The surface this binder covers is mostly helical: a patch of leucine, valine and phenylalanine side chains, bordered by an acidic loop and a stretch carrying histidine and lysines. It belongs to an Hpt domain-containing protein from Sinomicrobium. The 64-residue minibinder meets it with two helices and the loop between them.

Target sequence: MPYSLEKLEELSDGDRDFITSVVSVFVEETPADMKELEQAVQTGDFDAIYRHAHKIKPNVDLLGMEETTSLIRVLETKAKEHTDISGIKGMYAEVKEQIREVITELKTDFAL

Starting binder: NNESKEEFEARYKRDVKRLQKNLKTLEEMIEEDFGPGSDLPLYYAVKDYILMKLEEAEEEKRNQ

Here is the predicted structure of the unmutated complex.
Amino acid sequence: MPYSLEKLEELSDGDRDFITSVVSVFVEETPADMKELEQAVQTGDFDAIYRHAHKIKPNVDLLGMEETTSLIRVLETKAKEHTDISGIKGMYAEVKEQIREVITELKTDFAL
Amino acid sequence: NNESKEEFEARYKRDVKRLQKNLKTLEEMIEEDFGPGSDLPLYYAVKDYILMKLEEAEEEKRNQ
């Protein structure tokens, strides 16, 4: 499963209107956050990579994207250490594709 | 309407215990993973939602 609503359902007692509002914000705002991260990765700006990855991480974690969260944590750590830009680029490519798939599926599942 | 006082008190205790657990879980996620000053609008929206539900439960209890 590319995403999971388990956390949101537990925390909101299955309140569908609230869950839909959270999903809508994620779908609407995450592409811009990813564009900022992409620009930082292309520039090799480790501090910006850290900042944008740090902002995205909680949102993907809340939607149960376990692999994506793990990749972002490693990418974030490498950025904080100012190391391994080649590994960061590879992990970024995986994160980008996984988020793209989730947004597509969320739009379908929530009729967005 | 069809709920006895005993049934209400049991439901209230379950609901409050669950909401407090959810709030504690959320606060631990915020503190452990993100630290103070992080921009966490989705997590804070969930926190505000939980706090609202706790307030509603307390108001319902006062009306018993």

The structures and binding changes described here are all computed, not measured. Each candidate makes one substitution in the current lead, meaning the best binder so far, beginning with the starting design.

Does binding to the target get better or worse with Phe34→Pro?

Prediction: most likely neither. In the binder's loop, Phe34 rests against the target's Lys57 and Pro58, whereas proline only grazes His54. Meanwhile, binder Asp33 trades an unfavorable neighbor, the target's Asp61, for contact with His54 and a salt bridge to Lys57. The gains may offset the losses, and Phe34 stays.

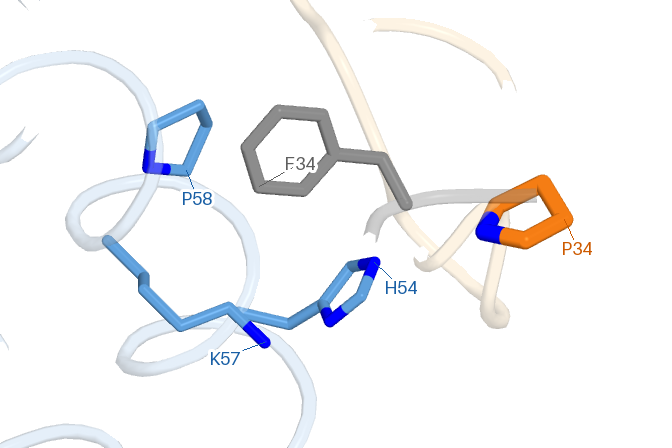
Phe34→Pro, with the old side chain in gray, the new one in orange, and target residues His54, Lys57 and Pro58 in blue. Throughout, dashed lines are the polar contacts of just the one model drawn; the text goes by what most predictions agree on, which may be fewer bonds.

Is there any binding benefit from Asn22→Lys?

Prediction: no benefit, no harm. At this position in the binder's first helix, either residue hydrogen-bonds to the backbone of the target's Glu10 and touches Leu11. Lysine adds a salt bridge to the target's Asp13, but binder Arg18 already pairs with that charge, so a second partner may add little. Asn22 is retained.

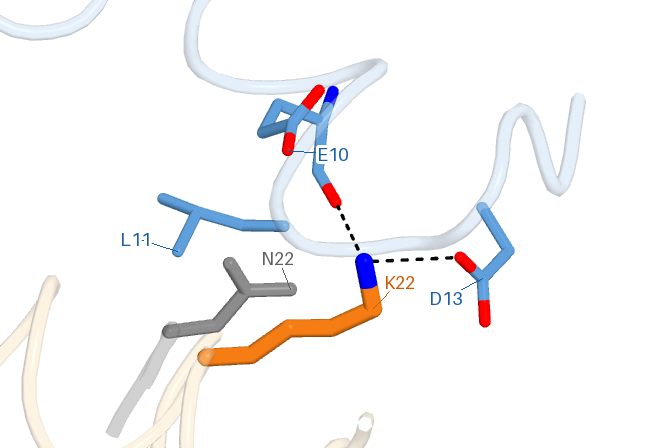
Asn22→Lys beside the target's Glu10, Leu11 and Asp13.

For binding to the target, is Pro41→Ile an upgrade or a downgrade?

Prediction: an upgrade. Neither residue holds a steady contact with the target in this comparison, so the contacts do not explain the gain. Position 41 sits at the beginning of the binder's second helix, where replacing a rigid proline might let neighboring residues settle more comfortably. This candidate becomes the current lead.

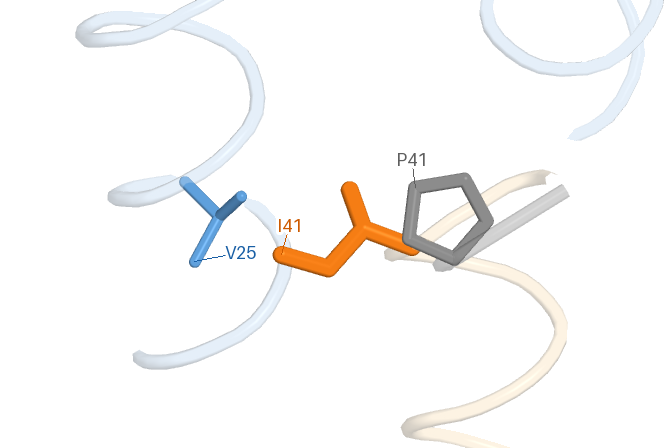
Pro41→Ile, shown with the target's Val25.

Does Ala45→Lys make a better binder, a worse one, or an equivalent one?

Prediction: equivalent. Ala45, in the binder's second helix, just brushes the target's Phe18. Lysine stretches across Phe18, Ser21, Val22 and Val25, and binder Phe34 picks up a contact with the target's Asp61. The cost of bringing a charge to a largely nonpolar patch may cancel the extra packing. The current lead keeps alanine.

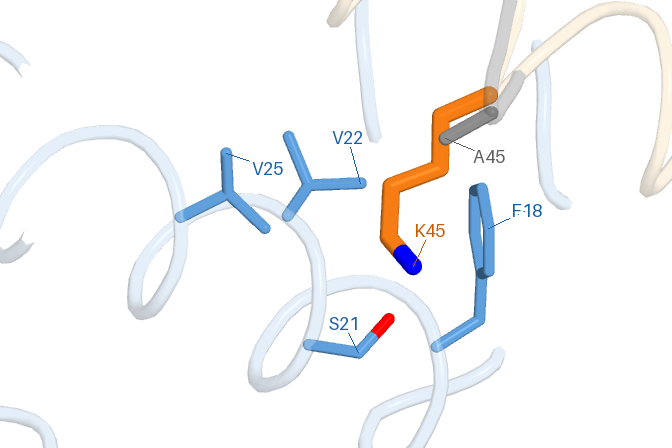
Ala45→Lys with target residues Phe18, Ser21, Val22 and Val25.

In which direction does Ile41→Trp push binding?

Prediction: sharply downward. Tryptophan leans on the target's Val25, where isoleucine has no steady contact, yet the candidate fares far worse. The added contact cannot account for that by itself, though the large, rigid ring may be hard to fit at the start of the binder's helix. Ile41 stays.

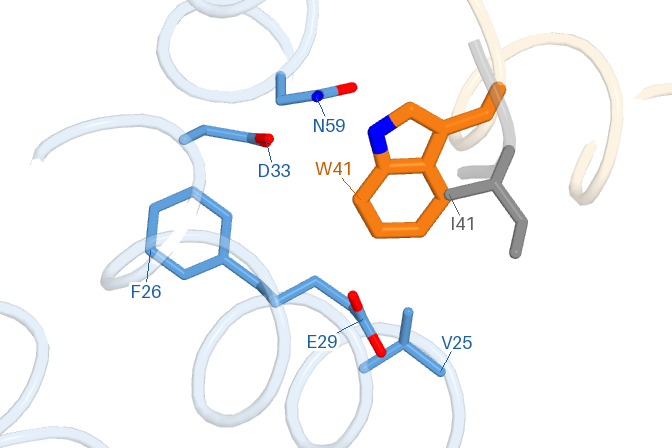
Ile41→Trp with nearby target residues, including Val25, Phe26 and Asn59.

Could Leu42→Lys strengthen the binder's hold on the target?

Prediction: no, it likely weakens it greatly. From the binder's second helix, Leu42 nestles among the target's Val22, Val25, Phe26 and Asn59. With lysine, the binder cannot be placed reliably, so there are no new contacts to interpret. A reasonable inference is that this mostly hydrophobic site resists a buried charge. The substitution is dropped.

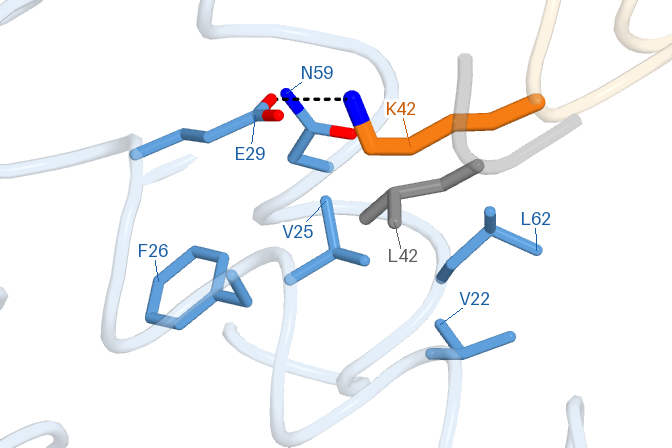
Leu42→Lys amid target residues including Val22, Val25, Phe26 and Asn59.

Does binding improve or worsen with Gly37→Trp?

Prediction: it worsens, most likely. Gly37 in the binder's loop makes only glancing contact with the target's Lys55, while tryptophan lies against His54. Glycine allows backbone angles that other residues find costly, so the larger side chain may gain its contact at the expense of the loop's shape. Glycine remains.

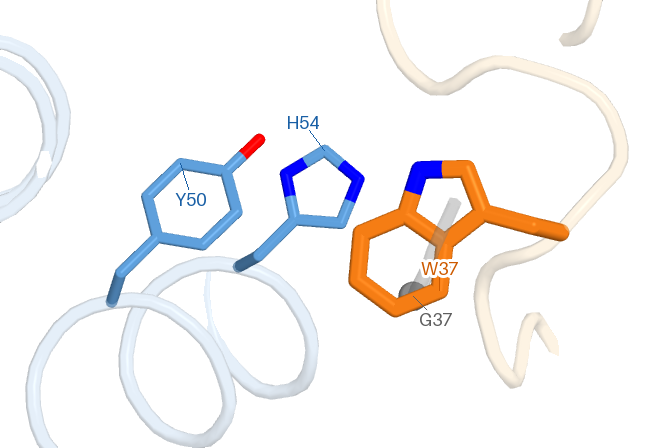
Gly37→Trp near the target's Tyr50 and His54, with the old binder laid onto the new pose.

Does binding gain anything from Leu26→Phe?

Prediction: nothing, and the substitution is a major liability. Leu26 in the binder's first helix sits against the target's Leu11, and so does phenylalanine. An unchanged partner leaves the drop unexplained, although a broad, flat ring may fit poorly where a branched side chain sits comfortably. The current lead is unchanged.

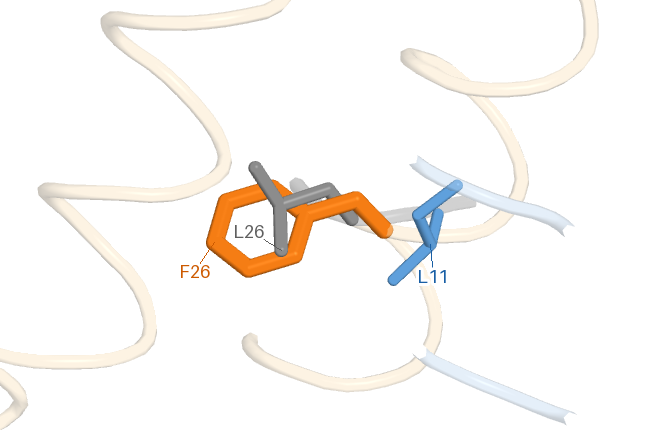
Leu26→Phe next to the target's Leu11.

Is Leu40→Pro a step up or a step down for binding?

Prediction: neither, just a sideways move. Both versions of this binder loop residue touch the target's Pro58, and with proline, binder Ser38 also settles against the target's His54. Proline's compact nonpolar ring seems an adequate replacement here, but it brings no clear advantage, so Leu40 stays.

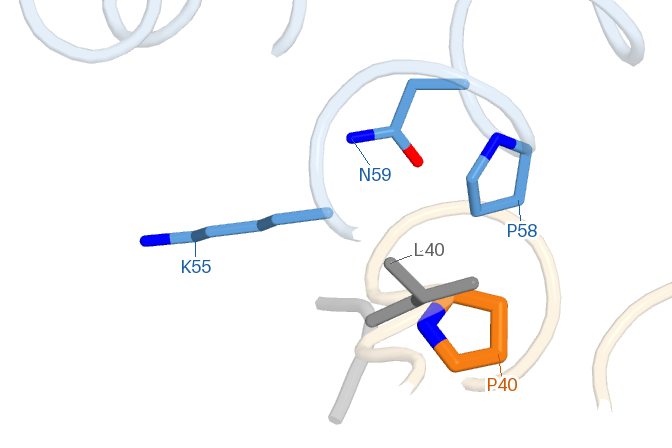
Leu40→Pro with the target's Lys55, Pro58 and Asn59.

How does Ala45→Ile rate as a binder: better, worse or equivalent?

Prediction: equivalent. Isoleucine turns alanine's faint contact into packing against the target's Phe18 and Val25, and binder Leu42 now reaches the target's Leu62. The nonpolar chemistry suits the patch, but this short, branched side chain may cover too little of it to matter. It is not carried forward.

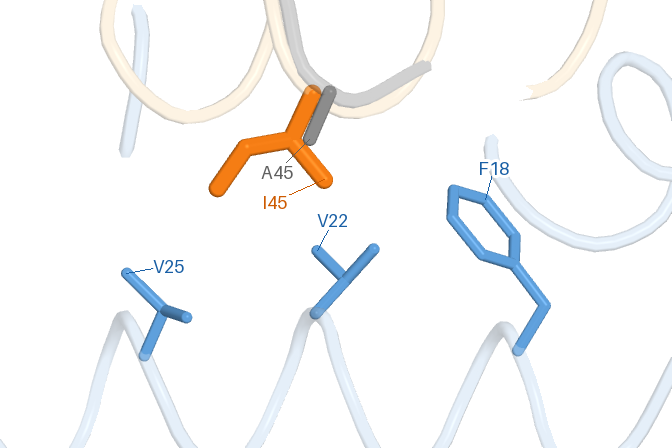
Ala45→Ile alongside the target's Phe18, Val22 and Val25.

Which way does Ala45→Met move binding?

Prediction: upward. Where alanine hardly reaches the target's Phe18, methionine spans Phe18, Ser21, Val22 and Val25. Binder Phe34 and Leu42 also gain contacts with the target's Asp61 and Leu62, respectively. Lysine reaches the same four residues and isoleucine is also nonpolar, yet neither helps, which suggests that the patch rewards length and hydrophobicity together. Met45 joins Ile41 in the current lead.

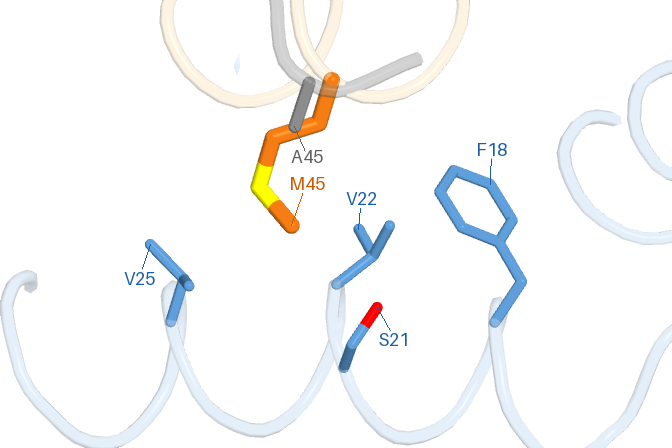
Ala45→Met with the target's Phe18, Ser21, Val22 and Val25.

Could Met45→Ser boost affinity for the target?

Prediction: no, it likely reduces binding. Serine gives up methionine's spread across the patch and keeps only a light touch on the target's Phe18, while binder Leu42 loses the target's Leu62. A short, polar side chain doing worse fits the idea that this position benefits from nonpolar reach. Met45 stays.

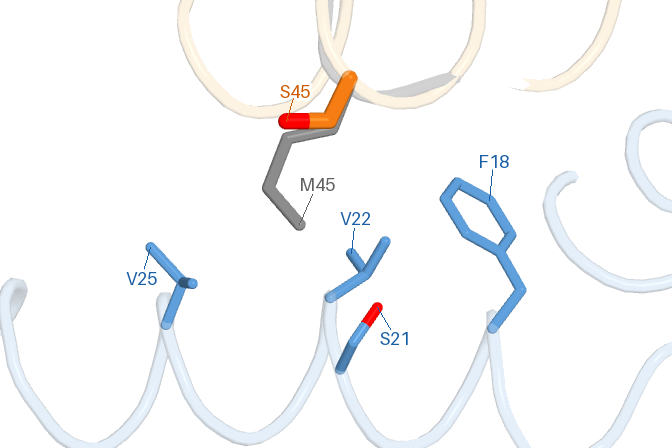
Met45→Ser, shown with target residues Phe18, Ser21, Val22 and Val25.

Now that the binder carries Met45, does binding to the target get worse or better with Leu26→Phe?

Prediction: much worse, most likely. Both side chains again meet the target's Leu11, but this time there are losses elsewhere. Binder Pro36 gives up a backbone hydrogen bond to the target's His54, and binder Tyr43 no longer rests on the target's Pro58 and Leu62. The ring may be disturbing how the binder sits as a whole. Leucine is kept.

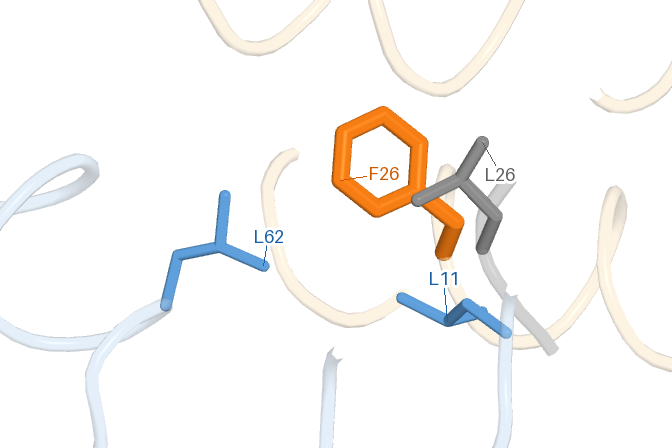
Leu26→Phe with the target's Leu11 and Leu62.

Does Tyr49→Thr offer any binding benefit?

Prediction: none, and the cost is large. Tyr49, in the binder's second helix, lies against the target's Ser12, Asp15 and Phe18, and hydrogen-bonds to both Asp15 and the Ser12 backbone. Threonine keeps only the Phe18 contact, and binder Phe34 also loses the target's Lys57. Although threonine has a hydroxyl, it is probably too short to deliver it to the same partners. Tyr49 remains.

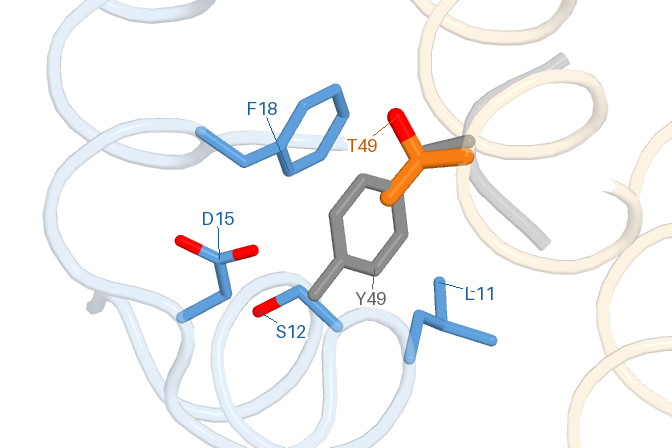
Tyr49→Thr beside target residues Leu11, Ser12, Asp15 and Phe18.

Would Leu42→Tyr upgrade or downgrade binding?

Prediction: a steep downgrade. Tyrosine keeps leucine's contacts with the target's Val25, Phe26 and Asn59 and adds a hydrogen bond to the Val25 backbone, but it loses Val22 and Leu62. Taken with the lysine result, this suggests a site suited to a compact, nonpolar side chain, where an extra hydrogen bond cannot make up for a poorer fit. Leu42 stays.

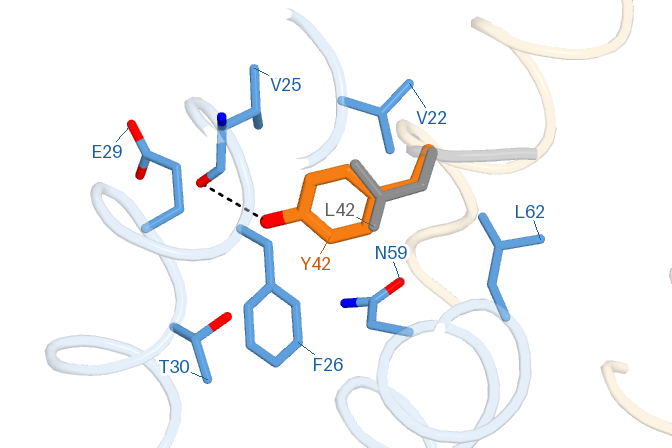
Leu42→Tyr among target residues including Val22, Val25, Phe26, Asn59 and Leu62.

Is the Phe34→Lys candidate a better, worse or equivalent binder?

Prediction: a better binder. Phenylalanine's contacts with the target's Lys57, Pro58 and Asp61 give way to a hydrogen bond from the lysine's backbone to His54. Binder Asp33 also bonds to His54 through its backbone and touches Pro58, while binder Pro36 loses its own bond to that histidine. Nearby, binder Met29 leaves the target's Lys7 and takes over the Leu11 contact from binder Leu26.

The lysine forms no salt bridge with the target, so the gain may come from a repositioned loop. Simply removing the ring seems insufficient, since proline brings no gain here in the starting design. Lys34 enters the current lead.

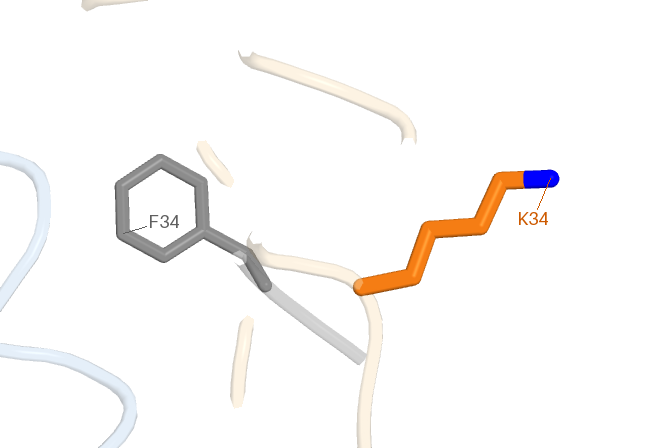
Phe34→Lys, with the old binder laid onto the new pose and no target residue close enough to be drawn.

Where does Val46→Leu take binding?

Prediction: nowhere, as it stays about level. Val46 in the binder's second helix touches the target's Leu11 and Phe18, and leucine adds Leu8 and Leu62. Binder Thr25 also meets the target's Leu11, and binder Asp33 is no longer close to the like-charged Asp61 of the target. These changes look favorable, so the contacts do not explain the flat result. Val46 is retained.

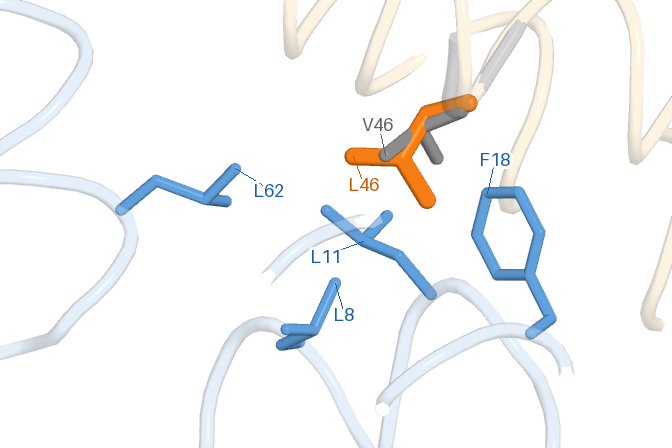
Val46→Leu with the target's Leu8, Leu11, Phe18 and Leu62.

The best design of the series combines Pro41→Ile, Ala45→Met and Phe34→Lys. It is predicted to bind far better than the start, and its interface is modelled with confidence.

Final binder: NNESKEEFEARYKRDVKRLQKNLKTLEEMIEEDKGPGSDLILYYMVKDYILMKLEEAEEEKRNQ

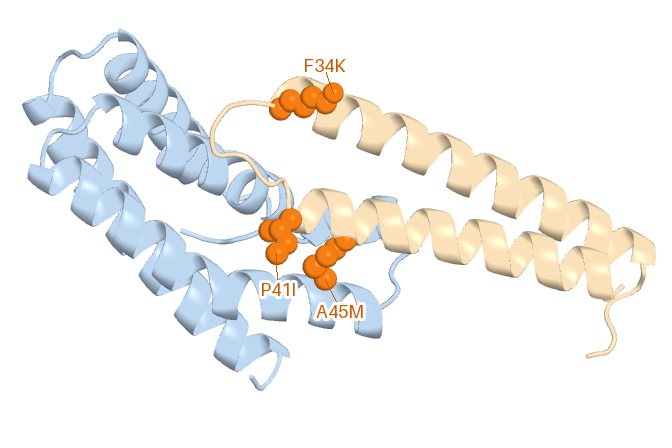
The final complex, with the target in pale blue, the binder in pale orange, and side chains that differ from the start as orange spheres.

So what does this target want? The predictions favor a second helix that presents well-fitted nonpolar side chains. Binder Leu42 occupies the site formed by the target's Val22, Val25, Phe26, Asn59 and Leu62. Position 45 does best with long, uncharged methionine, and position 41 with isoleucine, which touches the target's Val25 in the final complex. Further along, binder Tyr49 supplies both aromatic packing and hydrogen bonds at the target's Ser12 and Asp15.

Elsewhere in the binder, the predictions favor leucine at 26, glycine at 37 and lysine at 34, with the backbone around that lysine engaging the target's His54. They argue against aromatic bulk at 26, 37, 41 and 42, a charge at 42, and short polar residues at 45 and 49. Extra contacts alone are a poor guide: several candidates touch more of this target with no predicted gain in binding.